The binder covers a face built mostly of beta strands on a secreted protein from Gordonia, where polar and charged side chains lie among hydrophobic ones. It is an antibody Fv, numbered sequentially along each chain. Nothing here has been made or assayed, so structures and binding outcomes alike are computed predictions.

Target: MTPSRKTWMIAGAAATAVAAATLGAGPSSAADGKTQTTLYTLANGPCAGTVDVGVGHYPSQAVLFLQSNLLGVGPCSVDLTYTFTPRAGGPSKKFTRHIVGPGVWGTSRDIVSPGKPGIYDVTVSTNAPSVGATKMTIDIQPYRG

Starting design: VH: QVQLQESGPGLVAPSQSLSITCTVSGFSDPKTNDNWVRQPPGKGLEWLGMINRYGSTVYNSALKSRLSISKDNSKSQVFLKMNSLHTDDTARYYCARLSLFGDTYWGQGTTLTVSS VL: DIVLTQSPASLSASVGETVTITCRASGNIGRSLAWYQQKQGKSPQLLVYSASIRADGVPSRFSGSGSGTQYSLKINSLQPEDFGSYYCQHNKGGLSTFGGGTKLEIK

A model of the two together, with the target as the first chain:
């Protein structure tokens, strides 16, 4: 009795890591006074991937949240700029963070001072070809002791 | 309420492999990083590695040749595999989930004893 | 790899005292530093992230500070529930390490 032969099917998986990751790219949640979005970027250099971007309130200030997943074959970078525009009026204020790749970076969290307490429109931008929702809103709360 | 629960073999012989499963419930934010951390008896914490929401991993440099972290998002499970166990791998093994916004959640941990 | 050196390794203090625990990094970690509390037989709990941001629900008597390679955790007016071990952790460059820990004993 000869044993039956089983054929191994080799699945071509080369494209799935990037494509499979895109299903969750919806607008940010505003729960708990935090808002977020994800940008898909080509970066500067031989990389592409995602930057998860968030903003939250802190007493009379804001917290910038940032994490990234850049895949590629050589050094790359992207600058991420948050622009805070107060709805009550007054000048906008910008904060820029430098992201390097390739690589997976855990969440970075920085306190910034965009101005007086109140509602801000927050726009994110990059210095590389990027797509995704760029607008967020945050209500910066006063310090209460 | 968020809960993380590790489950593993408890006792394993040297040179064998470890598999531990972390099951997460009560959490829906997809933008998380999942970490494995161990603590030998009476000693400090040692970070083993992490996996992000896209399945990309980073490992402790000293252990990376023996480690594999994977996940199944449909089952809310994170997996740790470690090959070529030594008695020095005896420890409590924790999974920990970190949200984009800095919220952290730890399991109770599961004890692995590596002994012949 | 970045090495975190915590000091002291152990510390005894009375309720009401103020203590400071330090964490020195072998290279610049850009304030990517967290502090954890671990009570005996329990999982670690986050106290501080990004060097100085308190996690939700952490009492204001805990404060973190520092930049570059030098970081500290200050606990004002110690309470009986502050007994346990404290760890710093960095997360620069996608890699992470813990400090060796500080055991805080209440007199």
């Amino acid at each position: 009795m000869t044993p039956s032969r089983k054929t191994w099917m080799i699945a071509g998986a080369a494209a799935t890591a990037v494509a499979a990751a895109t299903l969750g790219a919806g607008p940010s949640s505003a729960a708990d006074g935090k808002t977020q979005t994800t940008l898909y970027t080509l970066a500067n250099g031989p990389c592409a991937g995602t930057v998860d971007v968030g903003v939250g309130h802190y007493p009379s200030q804001a917290v910038l949240f940032l994490q990234s997943n850049l895949l590629g074959v050589g050094p790359c970078s992207v600058d991420l700029t948050y622009t805070f525009t107060p709805r009550a009026g007054g000048p906008s204020k910008k904060f820029t963070r430098h992201i390097v790749g390739p690589g997976v970076w855990g969440t970075s969290r920085d306190i910034v001072s965009p101005g007086k307490p109140g509602i801000y429109d927050v726009t994110v931008s990059t210095n590389a070809p990027s797509v995704g929702a760029t607008k967020m809103t945050i209500d910066i709360q006063p310090y209460r002791g | 309420q968020v809960q993380l629960q590790e489950s593993g073999p408890g006792l394993v012989a040297p040179s064998q492999s470890l598999s531990i499963t972390c099951t997460v419930s009560g959490f829906s934010d997809p933008k998380t990083n999942d970490n494995w951390v161990r603590q030998p008896p009476g000693k400090g914490l040692e970070w083993l590695g992490m996996i992000n929401r896209y399945g990309s991993t980073v490992y402790n440099s000293a252990l990376k040749s023996r480690l594999s972290i994977s996940k199944d998002n449909s089952k809310s499970q994170v997996f740790l595999k470690m090959n070529s166990l030594h008695t020095d791998d005896t420890a409590r093994y924790y999974c920990a989930r970190l949200s984009l916004f800095g919220d952290t959640y730890w399991g109770q941990g599961t004890t692995l004893t590596v002994s012949s | 790899d970045i090495v975190l050196t915590q000091s002291p390794a152990s510390l005894s203090a009375s309720v009401g005292e103020t203590v400071t625990i330090t964490c020195r990094a072998s290279g610049n970690i850009g304030r990517s530093l967290a502090w954890y509390q671990q009570k005996q037989g329990k999982s670690p709990q986050l106290l501080v992230y990004s060097a100085s941001i308190r996690a939700d629900g952490v009492p204001s008597r805990f404060s973190g500070s520092g930049s570059g390679t030098q970081y500290s955790l200050k606990i004002n007016s110690l309470q009986p529930e502050d007994f346990g071990s404290y760890y710093c952790q960095h997360n620069k460059g996608g890699l992470s390490t813990f400090g060796g820990g500080t055991k805080l004993e209440i007199k």

Each mutant is built on and compared with the baseline, the best design so far.

## Mutant 1: CDR-H1

What does heavy-chain Lys31Tyr do?

Result: Predicted binding is stronger, and this mutant becomes the baseline. Lysine hydrogen-bonds to target Gln36 and lies against Gln36 and Asp52. Tyrosine gives up that bond but keeps both neighbors, reaches target Thr37 and hydrogen-bonds to Thr38. As the pose shifts, heavy-chain Tyr54 gains a hydrogen bond to target Asp52, and heavy-chain Leu100 meets target Val53. A broad ring may cover this strand surface better than a flexible chain.

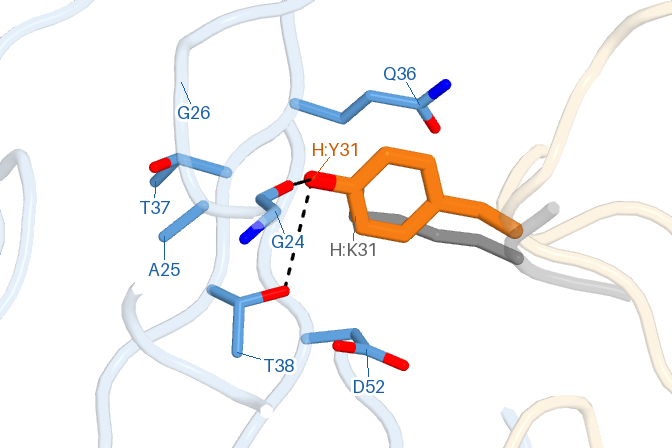
Heavy-chain Lys31Tyr near target Gln36, Thr37, Thr38 and Asp52, with the old side chain gray, the new one orange and target residues blue. Throughout, dashed lines are the polar contacts of just the one model drawn; the text goes by what most predictions agree on, which may be fewer bonds.

## Mutant 2: CDR-H2

How do heavy-chain Arg53Val and Tyr54His fare together?

Result: The calculation strongly disfavors them, and the baseline stands. Arg53 forms a salt bridge with target Asp52 and a hydrogen bond to Thr38, while Tyr54 rests on target Thr50, Asp52 and Asn69. The mutant has no reliable placement. Valine cannot make arginine's polar bonds and histidine is shorter than tyrosine, so either loss could matter.

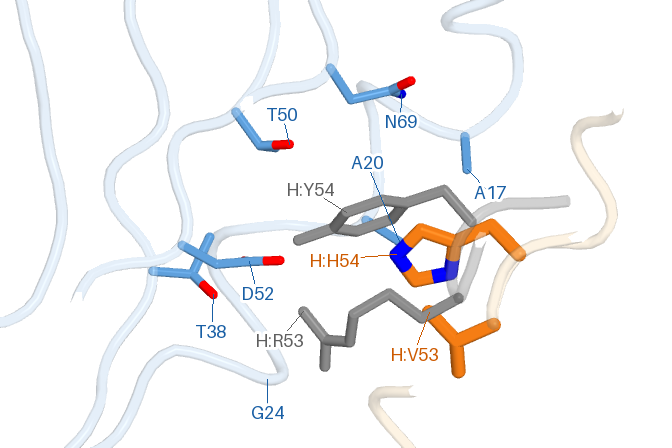
Heavy-chain Arg53Val and Tyr54His, overlaid on the baseline pose near target Thr38, Thr50, Asp52 and Asn69.

## Mutant 3: CDR-H3 and CDR-L2

What follows from heavy-chain Phe101Tyr with light-chain Asp56His?

Result: This mutant is much less likely to bind, by the model, and is dropped. Phe101 sits against target Lys34, Thr35, Gln36, Gly54 and Phe65, whereas Asp56 has no lasting contact. The mutant cannot be placed with confidence. An added hydroxyl may be awkward beside target Phe65, but the light-chain mutation cannot be excluded as the cause.

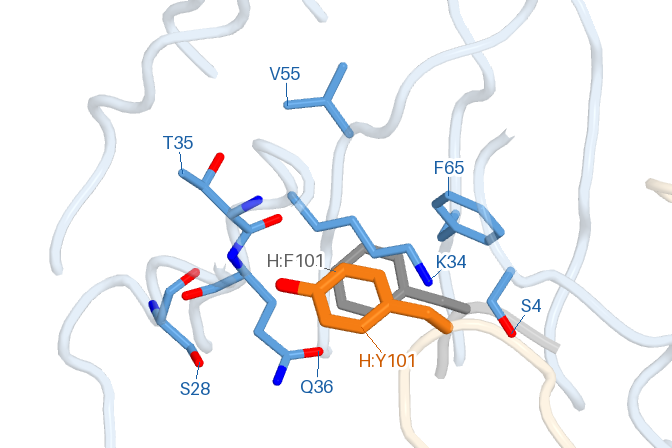
Heavy-chain Phe101Tyr, overlaid on the baseline pose near target Lys34, Thr35, Gln36 and Phe65.

## Mutant 4: CDR-L3

What is the effect of light-chain Ser96Lys?

Result: It is expected to enhance affinity and joins Tyr31 in the baseline. Neither serine nor lysine touches the target consistently. The pose shifts, but the contacts do not explain the gain.

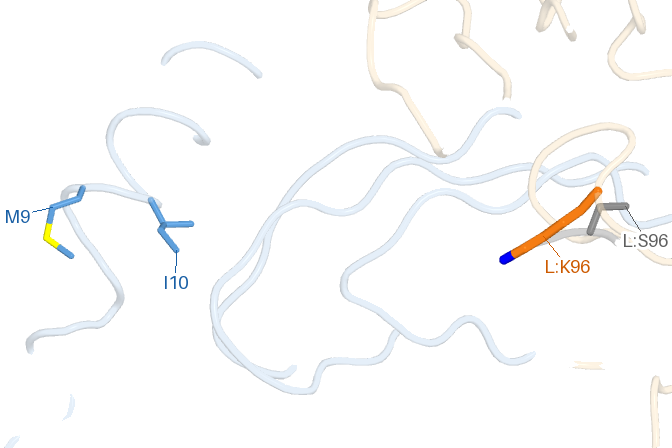
Light-chain Ser96Lys, shown with target Met9 and Ile10.

## Mutant 5: CDR-H3

How does heavy-chain Phe101Asp compare?

Result: Predicted binding is far weaker, so Phe101 stays. In the baseline, its ring lies against target Ala30, Lys34, Thr35, Gln36 and Phe65, and its backbone hydrogen-bonds to target Arg109. With aspartate, the binder adopts a different pose in which this residue only grazes target His57 and Val63. A short, charged side chain probably cannot replace the nonpolar packing against Phe65.

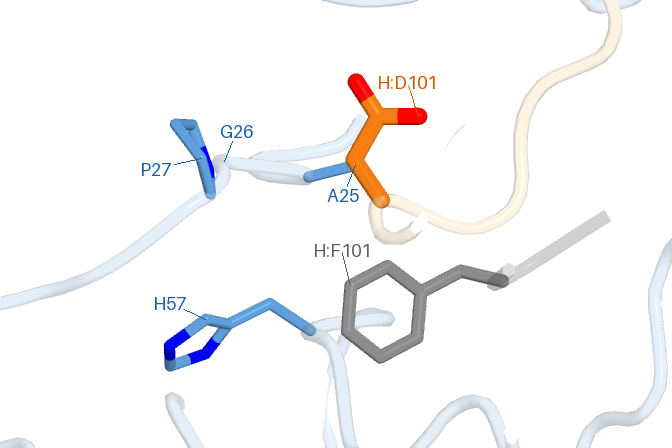
Heavy-chain Phe101Asp near target Pro27 and His57, with the baseline binder overlaid on the mutant pose.

## Mutant 6: CDR-H2

What happens with heavy-chain Asn52Ser and Tyr54Pro?

Result: The pair is predicted to be very harmful and is not kept. Heavy-chain Asn52 hydrogen-bonds to target Asn69 and touches Val104, while Tyr54 covers target Thr50, Asp52 and Asn69 and hydrogen-bonds to Asp52. No dependable pose emerges for the mutant. Serine has less reach, and proline removes the aromatic ring while constraining the backbone. Their effects cannot be separated.

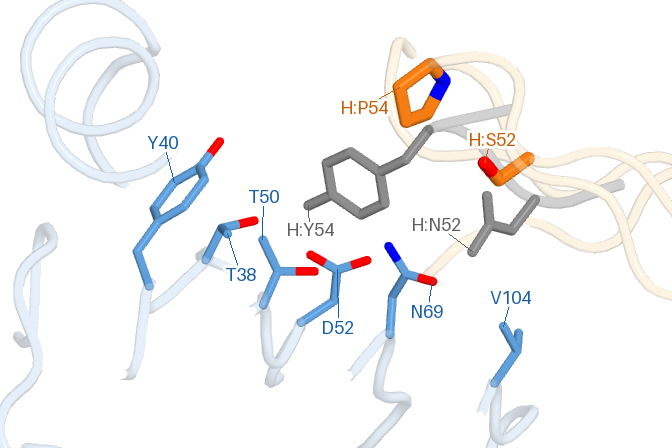
Heavy-chain Asn52Ser and Tyr54Pro, overlaid on the baseline pose near target Thr50, Asp52, Asn69 and Val104.

## Mutant 7: CDR-H1 and CDR-H2

How does the model treat heavy-chain Tyr31Lys with Ser56Asp?

Result: They are expected to reduce affinity sharply, leaving the baseline unchanged. Tyr31 lies on target Gln36, Thr37 and Asp52, and Ser56 hydrogen-bonds to target Asn69. The mutant's placement is uncertain. Lysine reverses an earlier predicted gain, yet the starting design docks with it, so a new charge beside target Asn69 may share the blame.

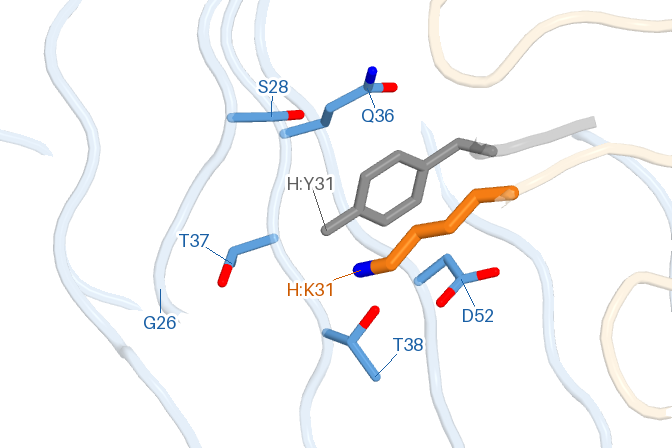
Heavy-chain Tyr31Lys, overlaid on the baseline pose near target Gln36, Thr37, Thr38 and Asp52.

## Mutant 8: CDR-H3 and framework

What comes of heavy-chain Ser99Asn with light-chain Tyr49Lys?

Result: Predicted binding is about the same, and neither mutation is adopted. Ser99 makes a backbone hydrogen bond to target Thr107, and Tyr49 leans on target Arg109. Neither replacement keeps a stable contact. In the shifted pose, heavy-chain Phe101 also leaves target Lys34, and light-chain Ser50 loses its hydrogen bond to the target Arg109 backbone. The contacts do not show why these losses cost so little.

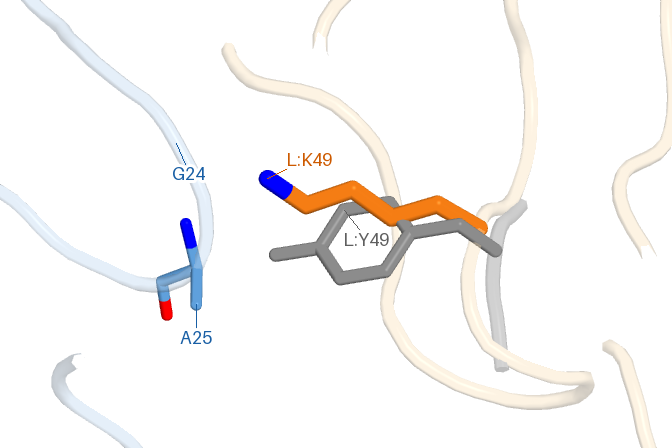
Light-chain Tyr49Lys near target Gly24 and Ala25, with the baseline binder overlaid on the mutant pose.

## Mutant 9: CDR-H1 and CDR-H3

What do heavy-chain Tyr31Phe and Gly102Ser do together?

Result: The calculation heavily disfavors this mutant, and it is set aside. Tyr31 contacts target Gln36, Thr37 and Asp52, while Gly102 just brushes target Arg109. The model finds no trustworthy pose after these small changes. The tyrosine hydroxyl may matter, although its bond to target Thr38 is absent from this baseline. Alternatively, the loop may need glycine's flexibility.

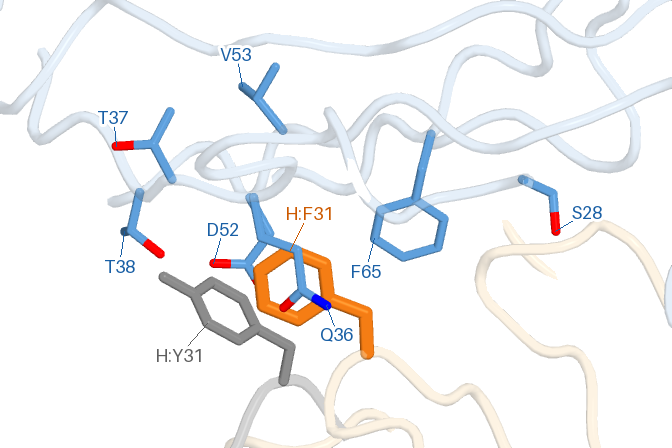
Heavy-chain Tyr31Phe with target Gln36, Thr37, Thr38 and Asp52.

## Mutant 10: CDR-L1

What does light-chain Ser32Asp do?

Result: It is predicted to be harmless but brings no clear gain, so Ser32 remains. Serine has no regular target contact, and aspartate only skims target Ser108 and Arg109. The opposite charges form no salt bridge, which may be why little changes.

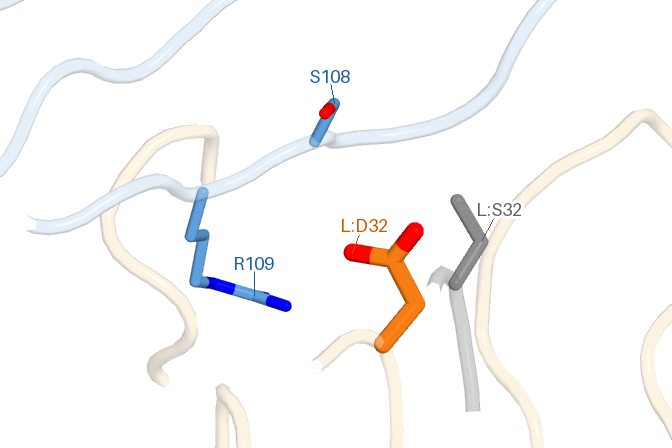
Light-chain Ser32Asp beside target Ser108 and Arg109.

## Mutant 11: CDR-H3

How does heavy-chain Phe101Leu fare?

Result: Expected affinity hardly changes, and the baseline holds. In a shifted pose, leucine keeps target Gln36 and Phe65 and adds Gly54. It lacks phenylalanine's contacts with target Ala30, Lys34 and Thr35 and the backbone bond to Arg109. Set beside the aspartate mutant, this suggests that the site needs nonpolar bulk, though not necessarily a ring.

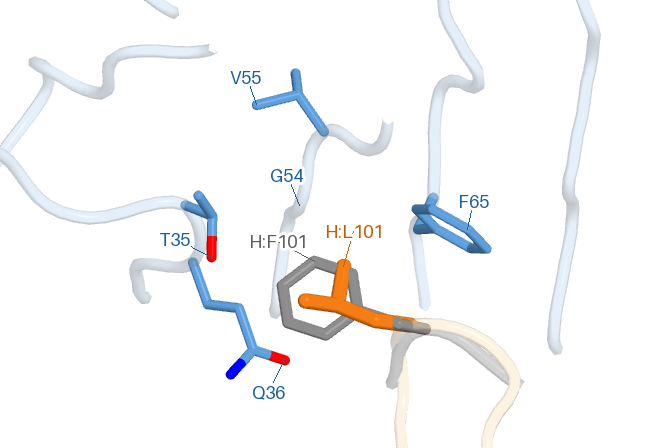
Heavy-chain Phe101Leu near target Gln36, Gly54 and Phe65, with the baseline binder overlaid on the mutant pose.

## Mutant 12: CDR-H3 and framework

What happens when heavy-chain Phe101Leu is paired with light-chain Tyr49Trp?

Result: The calculation favors the pair, and both enter the baseline. Leu101 again settles on target Gln36, Gly54 and Phe65. Tyr49 rests on target Arg109 alone, whereas tryptophan also reaches Val63. The pose shifts, and light-chain Ser50 loses its bond to the target Arg109 backbone. Since leucine alone is neutral, the gain points to Trp49, at least alongside Leu101. Its larger ring plausibly covers more nonpolar surface.

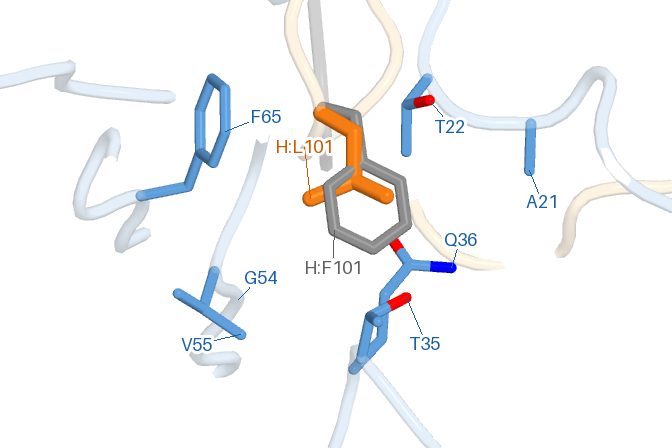
Heavy-chain Phe101Leu among target Gln36, Gly54 and Phe65.

## Mutant 13: CDR-L2 and CDR-L3

What is the effect of light-chain Ile53Pro with Asn91Asp?

Result: By the model, this mutant is more likely to bind, and it becomes the baseline. Ile53 touches target Tyr58 and Ile111, while proline keeps only Tyr58. Asn91 has marginal contact with target Thr107, whereas aspartate forms a salt bridge with target Arg109. The pose shifts, bringing light-chain Trp49 onto target Tyr58 and Ile111 and letting light-chain Gly93 bond to target Thr107, backbone to backbone. Both charge pairing and repacking could contribute, and neither mutation is tried alone.

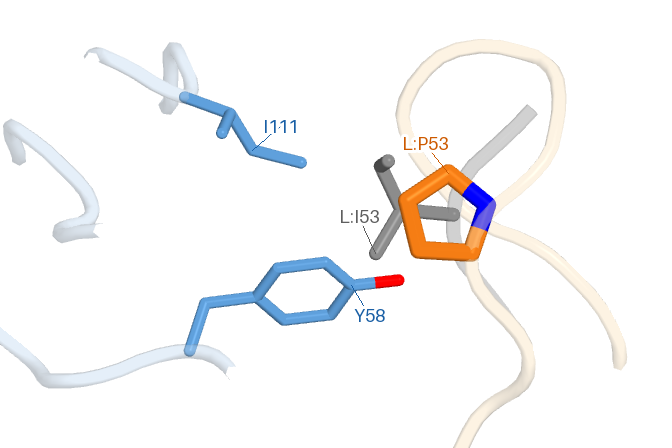
Light-chain Ile53Pro beside target Tyr58 and Ile111.

## Mutant 14: CDR-H1 and CDR-H3

What follows from heavy-chain Ser28Gln with Gly102Tyr?

Result: Predicted binding is much weaker, and the baseline is retained. Neither residue at position 28 holds a target contact. Gly102 lightly touches target Phe65 and Arg109, while tyrosine makes a backbone hydrogen bond to Arg109. In the shifted pose, light-chain Pro53 reaches target Ile111, and the backbone bond of heavy-chain Ser99 moves from target Thr107 to Arg109. However, heavy-chain Met50 and Asn52 lose target Gly106 and Val104, respectively. The bulky ring may displace the binder, though its effect is not isolated.

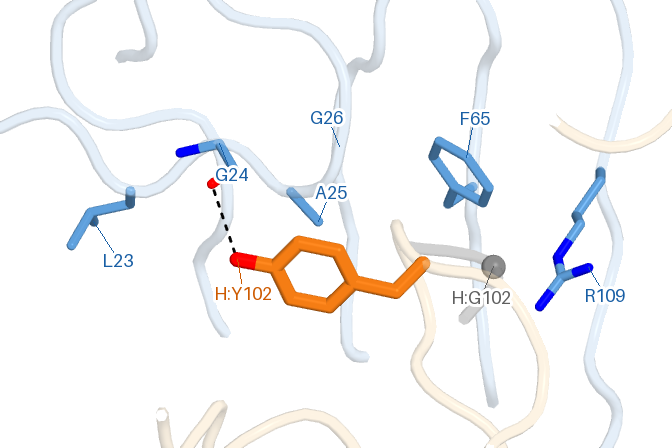
Heavy-chain Gly102Tyr near target Phe65 and Arg109.

## The final design

The best design is mutant 13, carrying heavy-chain Lys31Tyr and Phe101Leu and light-chain Tyr49Trp, Ile53Pro, Asn91Asp and Ser96Lys. Its predicted binding is far stronger than that of the starting design, and its interface is modelled with confidence.

Final sequence: VH: QVQLQESGPGLVAPSQSLSITCTVSGFSDPYTNDNWVRQPPGKGLEWLGMINRYGSTVYNSALKSRLSISKDNSKSQVFLKMNSLHTDDTARYYCARLSLLGDTYWGQGTTLTVSS VL: DIVLTQSPASLSASVGETVTITCRASGNIGRSLAWYQQKQGKSPQLLVWSASPRADGVPSRFSGSGSGTQYSLKINSLQPEDFGSYYCQHDKGGLKTFGGGTKLEIK

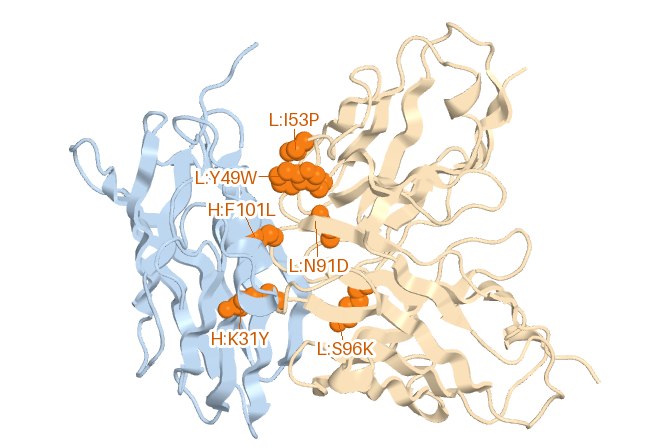
The final complex, with the target pale blue, the binder pale orange and side chains that differ from the start as orange spheres.

## What the target wants

Around target Gln36, Thr38, Asp52 and Asn69, the predictions favor rings combined with polar partners. Heavy-chain Tyr31 and Tyr54 cover the surface, heavy-chain Arg53 pairs with target Asp52, and heavy-chain Asn52 and Ser56 hydrogen-bond to target Asn69. Target Phe65 suits nonpolar side chains, supplied by heavy-chain Leu100 and either leucine or phenylalanine at heavy-chain position 101.

On the light chain, the predictions favor a large aromatic at position 49, spanning target Tyr58, Val63, Arg109 and Ile111. They also favor Asp91, which pairs with target Arg109, together with Pro53. Light-chain Lys96 is favored for no evident reason.

The clearest thing to avoid is aspartate at heavy-chain position 101. The predictions also discourage altering the CDR-H2 contact residues or replacing heavy-chain Tyr31 or Gly102, although those warnings rest on paired mutations.